Student: The target is SufU, a bacterial zinc-dependent sulfurtransferase. Its sequence: MIDETFYEYLISRYKNLRNKGKIENADIVYEEGNPSCGDMIKIYVKLSEDKNVIEDVKFEGKGCTISQVSADILADMVKGKKIEEAKKLDKKEFISELGIELSPIRIKCALLAYKVFKMGAYGIKIDDEKI

The starting design is a 71-residue minibinder: GPSNLSLLEITKIIARMVKAGITDAREILRYFRERGSSQQEVEEGLEFAAAFYPKYDEVLERVYREMKRLN

Here is the predicted structure of the unmutated complex.
Amino acid sequence: MIDETFYEYLISRYKNLRNKGKIENADIVYEEGNPSCGDMIKIYVKLSEDKNVIEDVKFEGKGCTISQVSADILADMVKGKKIEEAKKLDKKEFISELGIELSPIRIKCALLAYKVFKMGAYGIKIDDEKI
Amino acid sequence: GPSNLSLLEITKIIARMVKAGITDAREILRYFRERGSSQQEVEEGLEFAAAFYPKYDEVLERVYREMKRLN
């Protein structure tokens, strides 16, 4: 049975998204949609001067509440990390930060920001089935 | 809007209604509108309900899609 504390946490984050917005002159800008439901997430990453550390992450998007709150949590998880370490962020580790068990449909919503971040950071398109 | 119901309460009530077999989008929306919730708040509650109660995700997704058509 899922702990209602995580329900309130996720809803609270959704109502006060800390990382929604744009970054002018971002080092990485990437966007992707979920063709199944029309969700869209655009991620902005600002790196340190030596390009080694993520200084800031913001996102914009249209889509379901889970895709929005997942993007906000992802931004917090990768800020301050070395970009090469952040690129290796494990999918299961990311999902565990949401603190709830998600259906297959909602897992795809939650992973949209993760996919966008990975694709933008690697500079390549990654197959949805392989991430 | 100035609803007495929080988004968490809306989410939980929606799940209870669906568990009880109330799955008509118009009926669900009317229930919440009569209690001061906007259609947008109910749609958000449906999305969270589908995420929090995965056994009902297909039913809740269908209700959500039907409710979007009422706009």
């Amino acid at each position: 049975m899922i702990d209602e504390t995580f329900y309130e946490y996720l809803i609270s984050r959704y109502k006060n998204l800390r990382n929604k917005g744009k970054i002018e002159n971002a080092d990485i800008v990437y966007e992707e949609g979920n063709p199944s439901c029309g969700d869209m997430i655009k991620i902005y990453v600002k790196l340190s001067e030596d390009k080694n550390v993520i200084e800031d992450v913001k996102f914009e998007g249209k889509g379901c509440t889970i895709s929005q709150v997942s993007a906000d949590i992802l931004a917090d998880m990768v800020k301050g990390k070395k970009i090469e370490e952040a690129k290796k962020l494990d999918k299961k580790e990311f999902i565990s930060e949401l603190g709830i068990e998600l259906s297959p449909i909602r897992i795809k919503c939650a992973l949209l920001a993760y996919k966008v971040f990975k694709m933008g950071a690697y500079g390549i398109k990654i197959d949805d089935e392989k991430i | 809007g100035p609803s007495n119901l929080s988004l968490l309460e809306i989410t939980k009530i929606i799940a209870r209604m669906v568990k009880a077999g109330i799955t008509d989008a118009r009926e669900i929306l009317r229930y919440f509108r009569e209690r001061g919730s906007s259609q947008q708040e109910v749609e958000e509650g449906l999305e969270f309900a589908a995420a929090f109660y995965p056994k009902y995700d297909e039913v809740l997704e269908r209700v959500y899609r039907e409710m979007k058509r009422l706009n």

Where does it sit?

Tutor: On a surface formed by the target's helical Tyr7, Leu10, Ile11, Tyr14, Thr65, Ile66 and Arg106, with loop residues including Cys64 and Ser103. All structures and binding outcomes here are computational estimates, and none has been measured.

Student: Binder Glu61 forms a salt bridge with target Arg106. Predicted verdict on p.Glu61Asp?

Tutor: Neutral, so the start remains the running best. The shorter acid still reaches Arg106, though binder Glu47 loses its hydrogen bond to the target's Thr65 backbone.

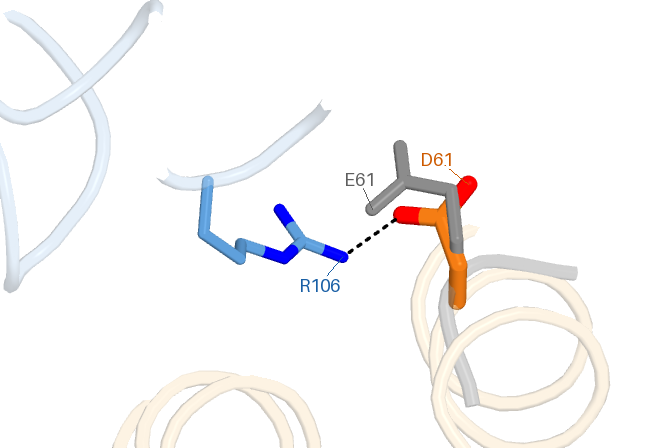
The binder's p.Glu61Asp beside Arg106, with the old side chain gray, the new one orange and target residues blue. Throughout, dashed lines are the polar contacts of just the one model drawn; a bond that most other predictions lack is treated as absent in the text.

Student: Binder Asp57 touches and hydrogen-bonds to target Ser103. Before I order p.Asp57Glu, is it expected to hurt binding?

Tutor: No, it's essentially neutral, and isn't kept. Glu57 retains the hydrogen bond and pairs with target Arg106, but packs less against Ser103.

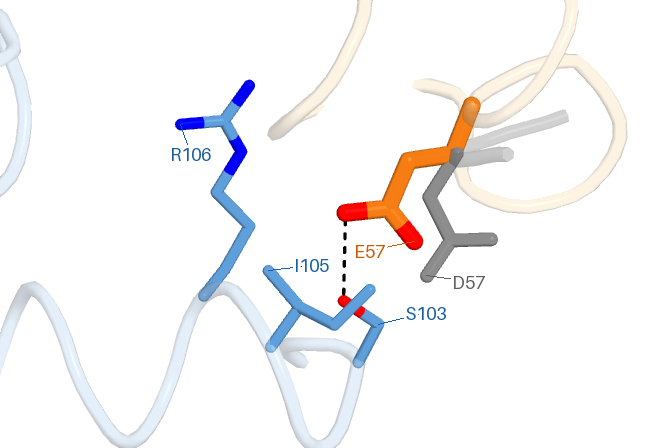
Binder p.Asp57Glu near target Ser103, Ile105 and Arg106.

Student: Binder Lys12 pairs with target Glu4, Glu47 lies against Cys64 and Thr65, and Phe52 against Tyr7, Leu10, Ile11 and Ile100. With p.Lys12Tyr + p.Glu47Trp + p.Phe52Met, is predicted binding tightened or loosened?

Tutor: Loosened, by the look of it, with no reliable docking. Losing a charge pair, adding bulk and removing a well-packed ring could each contribute.

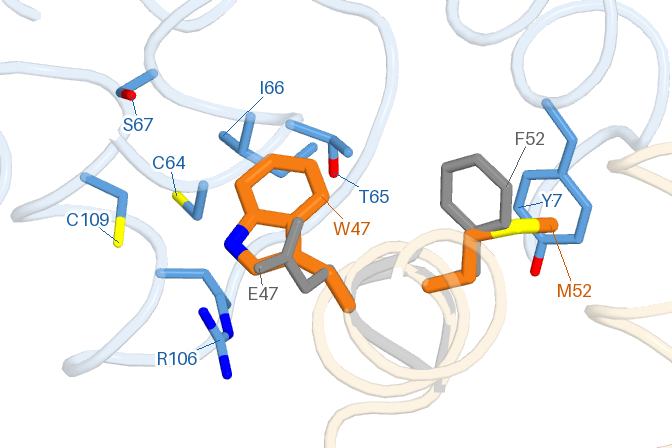
Binder p.Phe52Met and p.Glu47Trp, overlaid on the earlier pose, near target Tyr7, Cys64 and Thr65.

Student: Beyond Phe52, binder Tyr53 grazes target Tyr7 and Lys55 has no lasting contact. Would p.Phe52Val + p.Tyr53Gly + p.Lys55Gln likely compromise the hold?

Tutor: Yes, the predicted hold weakens and the placement is uncertain. Valine may underfill the ring's greasy patch, and glycine may slacken the loop.

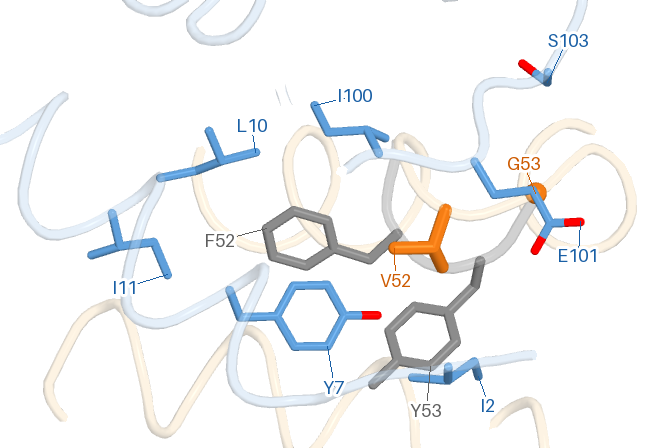
Binder p.Phe52Val and p.Tyr53Gly near target Tyr7, Leu10, Ile11 and Ile100.

Student: Binder Leu8 rests on target Glu8 and Ile11, Glu47 on Cys64 and Thr65, and Glu61 pairs with Arg106. Label p.Leu8Met + p.Glu47Gln + p.Glu61Asp as a predicted gain, loss or neutral.

Tutor: Gain, making it the running best. Met8 also reaches target Tyr7, Gln47 keeps the Thr65 backbone hydrogen bond, and Asp61 keeps its salt bridge. Binder Ala50 now meets Arg106. Asp61 alone was neutral, so methionine's reach or the uncharged glutamine may help, but neither is isolated.

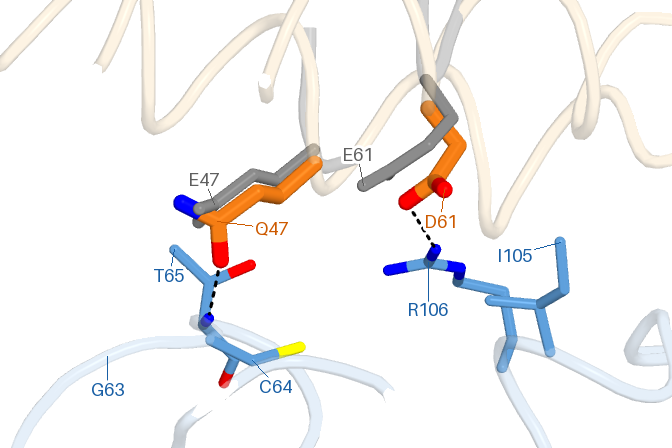
Binder p.Glu47Gln and p.Glu61Asp near target Cys64, Thr65 and Arg106.

Student: Binder Glu44 hydrogen-bonds to target Tyr14 and touches Thr65, Ala51 meets Ile66 and Arg106, and Tyr53 brushes Tyr7. Predicted verdict on p.Glu44Ile + p.Ala51Ser + p.Tyr53Phe?

Tutor: Neutral, so not adopted. Ile44 keeps the packing without the hydrogen bond, Ser51 makes only glancing contacts, and Phe53 settles on target Tyr7. Binder Phe48 loses target Ile66. Gains and losses may cancel.

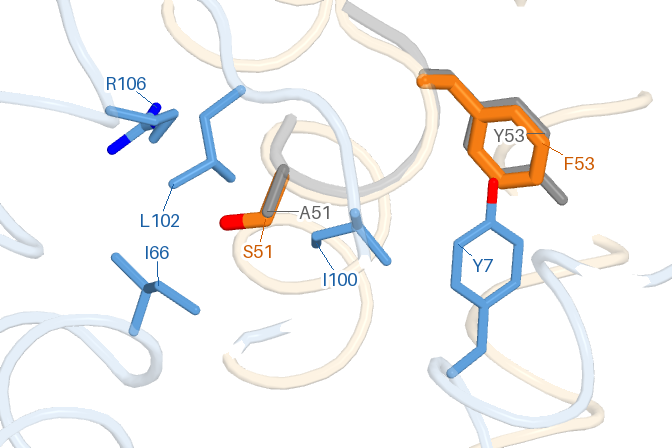
Binder p.Ala51Ser and p.Tyr53Phe near target Tyr7, Ile66 and Arg106.

Student: Binder Phe48 contacts target Leu10, Ile11, Tyr14, Thr65 and Ile66. Phe52 covers Tyr7, Ile11 and Ile100, and Pro54 touches Ser103. Before I order p.Phe48Tyr + p.Phe52Met + p.Pro54Leu, is it expected to hurt binding?

Tutor: Yes, predicted binding suffers badly, and no convincing complex emerges. Changing both rings may spoil their fit to this largely hydrophobic patch, and the loop loses its rigid proline too.

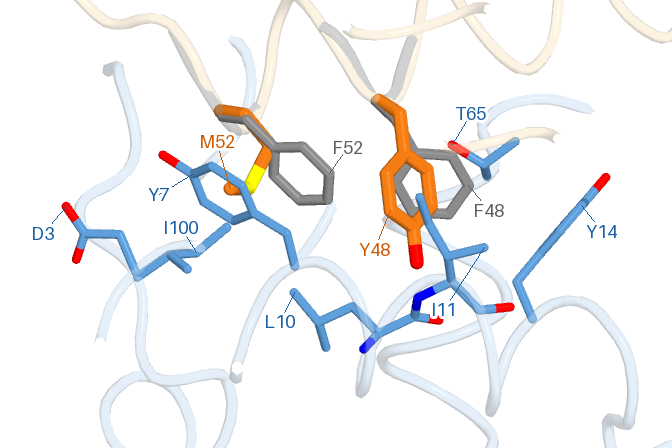
Binder p.Phe48Tyr and p.Phe52Met, overlaid on the earlier pose, near target Tyr7, Ile11 and Tyr14.

Student: Binder Ala50 touches target Arg106, Pro54 touches Ser103, and Asp57 now engages Ser103, Ile105 and Arg106. With p.Ala50Ser + p.Pro54Asn + p.Asp57Pro, is predicted binding tightened or loosened?

Tutor: Loosened, by the look of it, and the pose is unreliable. Proline cannot supply the acid's hydrogen bond or salt bridge, which is one plausible cause.

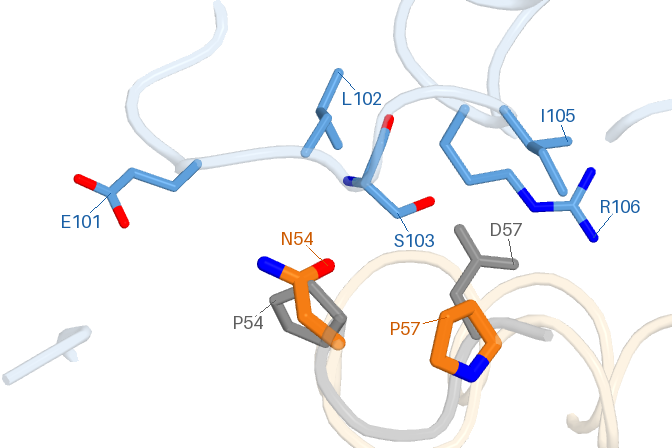
Binder p.Asp57Pro and p.Pro54Asn near target Ser103, Ile105 and Arg106.

Student: Binder Ile13, in helix 1, has no consistent contact with the target. Would p.Ile13Glu likely compromise the hold?

Tutor: Unlikely; the predicted hold tightens, and this becomes the running best. Glu13 makes no regular contact either, so the interface doesn't explain the gain.

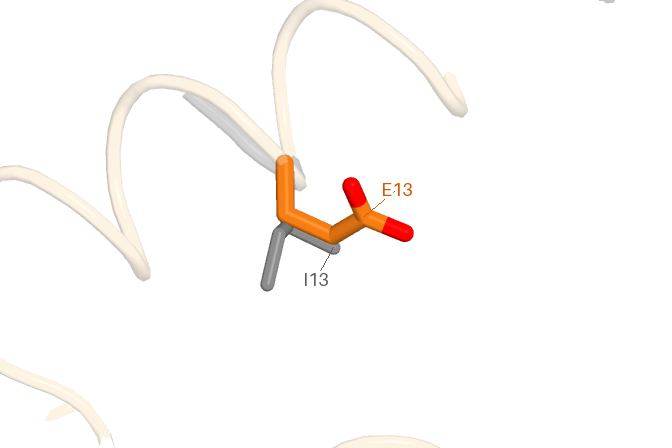
Binder p.Ile13Glu, with no target residue close enough to draw.

Student: Binder Ala50 and Asp61 both meet target Arg106, while Glu66 lies off the interface. Label p.Ala50Pro + p.Asp61Glu + p.Glu66Ala as a predicted gain, loss or neutral.

Tutor: A large loss, without a trustworthy pose. Proline lacks the backbone NH a helix needs, so it may distort helix 3 just before Ala51 and Phe52.

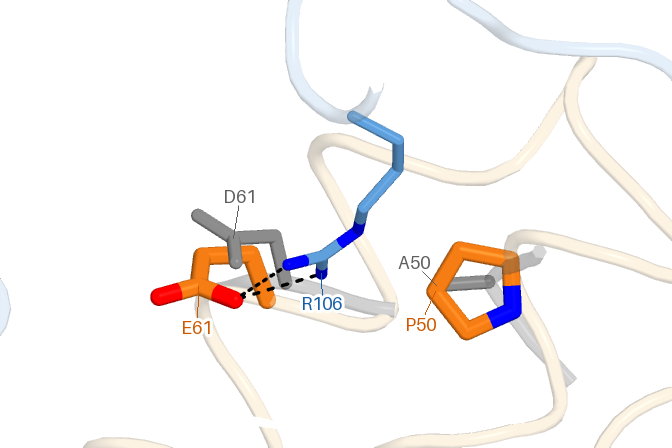
Binder p.Ala50Pro and p.Asp61Glu near target Arg106.

Student: Binder Met8 lies on target Tyr7, Glu8 and Ile11, Ala50 on Arg106, and Gln39 has no stable contact. Predicted verdict on p.Met8Leu + p.Gln39His + p.Ala50Pro?

Tutor: Strongly detrimental, with no dependable placement. Pro50 recurs, which strengthens the suspicion without isolating it.

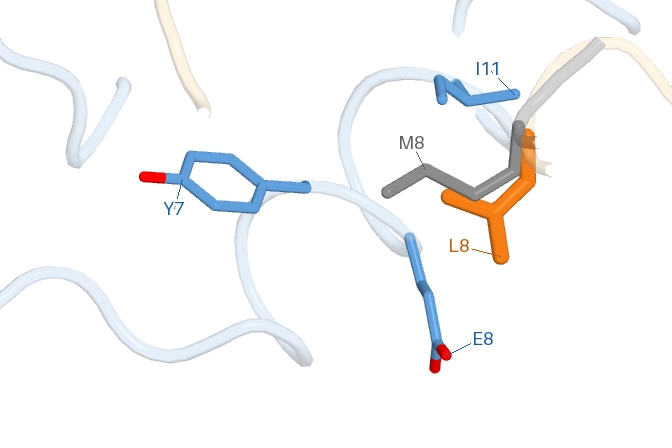
Binder p.Met8Leu near target Tyr7, Glu8 and Ile11.

Student: Binder Met8 and Asp61 have those same partners, and Tyr53 now has none. Before I order p.Met8Leu + p.Tyr53Glu + p.Asp61Glu, is it expected to hurt binding?

Tutor: Yes, predicted binding suffers. Leu8 loses target Tyr7, Glu61 keeps its salt bridge, and Glu53 finds no partner. Binder Asp57 also stops packing against Arg106. This fits a benefit from methionine, though the new charge at 53 could also matter.

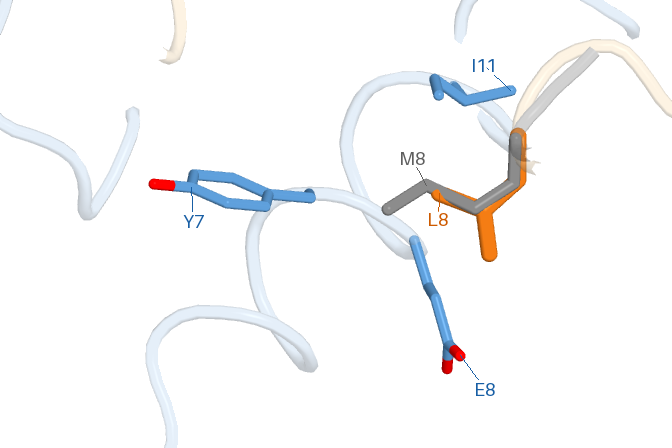
Binder p.Met8Leu beside target Tyr7, Glu8 and Ile11.

Student: Binder Leu7 rests on target Ile11 and Tyr14, Phe48 sits beside it on the same patch, and Ala51 meets Ile66 and Arg106. With p.Leu7Glu + p.Phe48Met + p.Ala51Val, is predicted binding tightened or loosened?

Tutor: Greatly loosened, by the look of it, with no credible docking. A charge against hydrophobic surface, a missing ring and a branched side chain in tight quarters are all suspects.

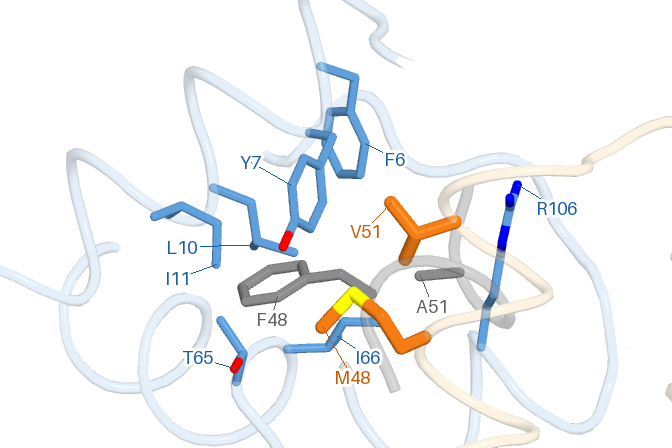
Binder p.Ala51Val and p.Phe48Met near target Leu10, Ile11, Ile66 and Arg106.

Student: Binder Leu7 and Phe48 share target Ile11 and Tyr14, while Tyr53 stays clear. Would p.Leu7His + p.Phe48Ile + p.Tyr53Glu likely compromise the hold?

Tutor: Yes, severely in the prediction, which gives no firm pose. Histidine is more polar than leucine, and isoleucine probably cannot cover what the flat ring does.

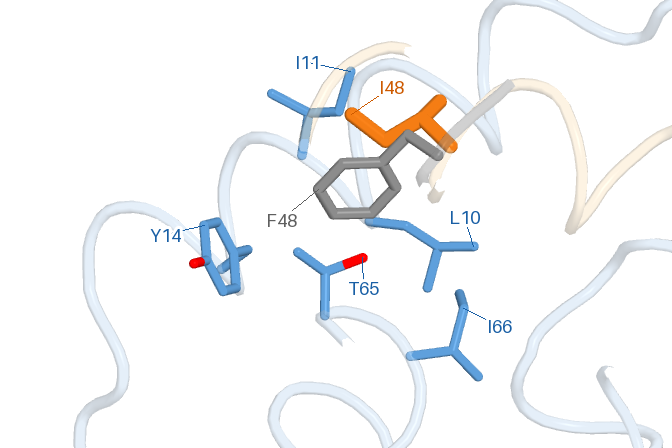
Binder p.Phe48Ile, overlaid on the earlier pose, near target Leu10, Ile11, Tyr14, Thr65 and Ile66.

Student: Binder Gln47 lies on target Cys64 and Thr65, Ala51 on Ile66 and Arg106, and Tyr53 on nothing consistently. Label p.Gln47Tyr + p.Ala51Met + p.Tyr53Phe as a predicted gain, loss or neutral.

Tutor: A large loss, with the placement unresolved. Phe53 appeared in a neutral mutant, so crowding at 47 or 51 seems likelier.

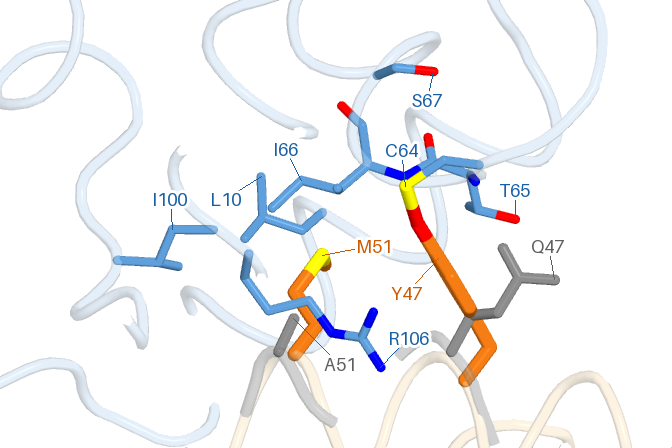
Binder p.Gln47Tyr and p.Ala51Met near target Cys64, Thr65, Ile66 and Arg106.

Student: Binder Leu7 leans on target Ile11 and Tyr14. Predicted verdict on p.Leu7Ala alone?

Tutor: Detrimental. Ala7 only skims target Ile11 and Lys15 and loses Tyr14. This single mutation suggests that leucine's hydrophobic bulk matters here.

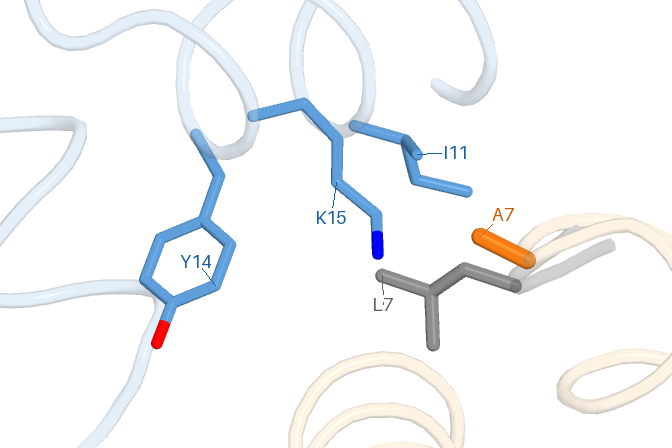
Binder p.Leu7Ala near target Ile11, Tyr14 and Lys15.

Student: Binder Lys12 pairs with target Glu4, Ala50 touches Arg106, and Pro54 touches Ser103. Before I order p.Lys12Leu + p.Ala50Val + p.Pro54Val, is it expected to hurt binding?

Tutor: Yes, predicted binding suffers greatly. Val50 meets target Ile105 and Arg106, Val54 still touches Ser103, and new backbone hydrogen bonds reach that serine. But Leu12 cannot pair with Glu4, and binder Asp57 loses its hydrogen bond and salt bridge. Those polar losses may outweigh the additions.

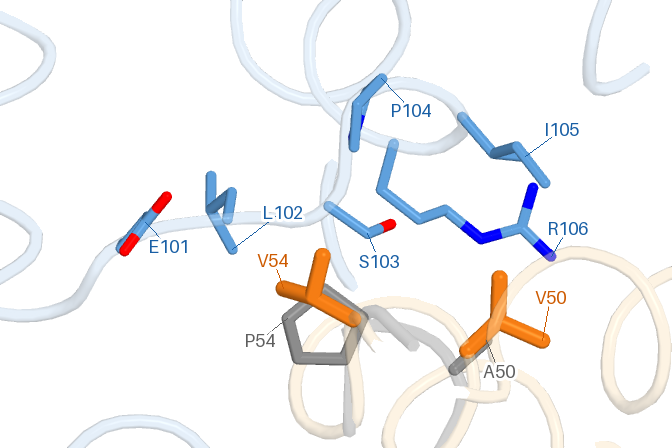
Binder p.Pro54Val and p.Ala50Val near target Ser103, Ile105 and Arg106.

Student: Binder Asp57 engages target Ser103, Ile105 and Arg106, while Gln39 and Val63 lie off the interface. With p.Gln39Arg + p.Asp57Glu + p.Val63Thr, is predicted binding tightened or loosened?

Tutor: Tightened, by the look of it, giving a new running best. Glu57 keeps the hydrogen bond, salt bridge and Ile105 contact. Arg39 and Thr63 stay clear of the target, and binder Phe48, Ala50 and Pro54 shed some packing. Glu57 alone was neutral earlier, and the contacts don't account for the gain.

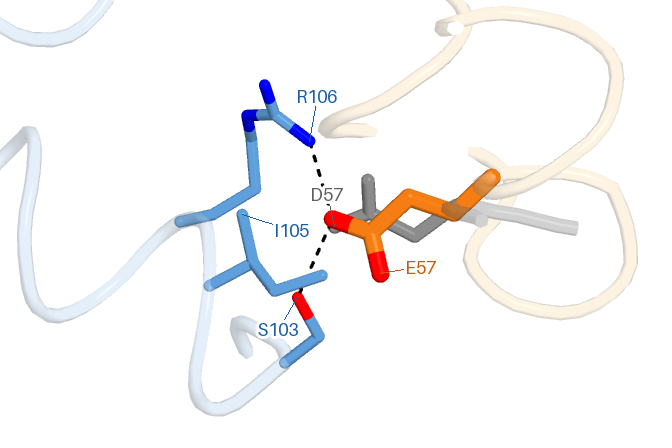
Binder p.Asp57Glu beside target Ser103, Ile105 and Arg106.

Student: Binder Glu44 hydrogen-bonds to target Tyr14, Phe48 covers Ile11, Tyr14, Thr65 and Ile66, and Glu57 links Ser103 and Arg106. Would p.Glu44Ala + p.Phe48Leu + p.Glu57Asp likely compromise the hold?

Tutor: Yes, the predicted hold is far weaker, with no secure pose. Asp57 served in earlier designs, so shrinking both side chains over target Tyr14 and Thr65 is the likelier cause.

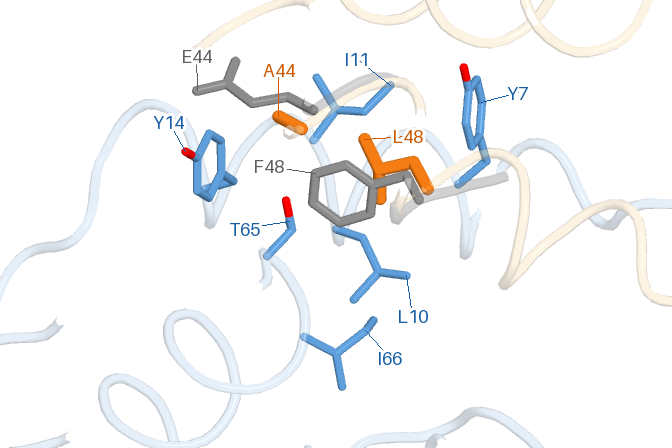
Binder p.Phe48Leu and p.Glu44Ala near target Ile11, Tyr14, Thr65 and Ile66.

Student: Which design is best overall?

Tutor: The one carrying p.Leu8Met + p.Ile13Glu + p.Gln39Arg + p.Glu47Gln + p.Asp57Glu + p.Glu61Asp + p.Val63Thr. It is predicted to bind far better than the start, with a confidently modelled interface. Its sequence: GPSNLSLMEITKEIARMVKAGITDAREILRYFRERGSSRQEVEEGLQFAAAFYPKYEEVLDRTYREMKRLN

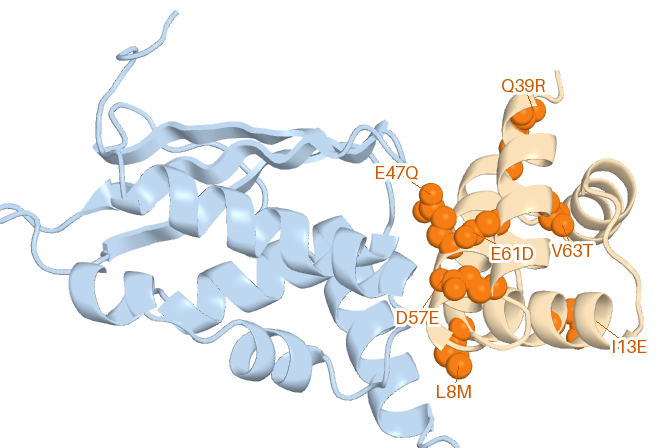
The final complex, with the target pale blue, the binder pale orange and side chains that differ from the start as orange spheres.

Student: So what does this target want?

Tutor: The predictions favor hydrophobic cover for the target's Tyr7, Ile11, Tyr14 and Ile66, supplied by binder Leu7, Met8, Phe48 and Phe52. Every mutant replacing either ring fared worse, though always with other mutations present.

Around that core, they favor acids at binder 57 and 61 facing target Arg106, Lys12 opposite target Glu4, Gln47 at the target's Thr65 backbone, and small residues at binder 50 and 51. Binder Glu44 hydrogen-bonds to target Tyr14, though a mutant with isoleucine there held level. Polar residues at binder 13, 39 and 63 accompany gains for unclear reasons.

They disfavor shrinking binder Leu7 and, less certainly, making it polar, placing aromatics at 47, enlarging 51 beyond serine, or putting proline at 50 or 57.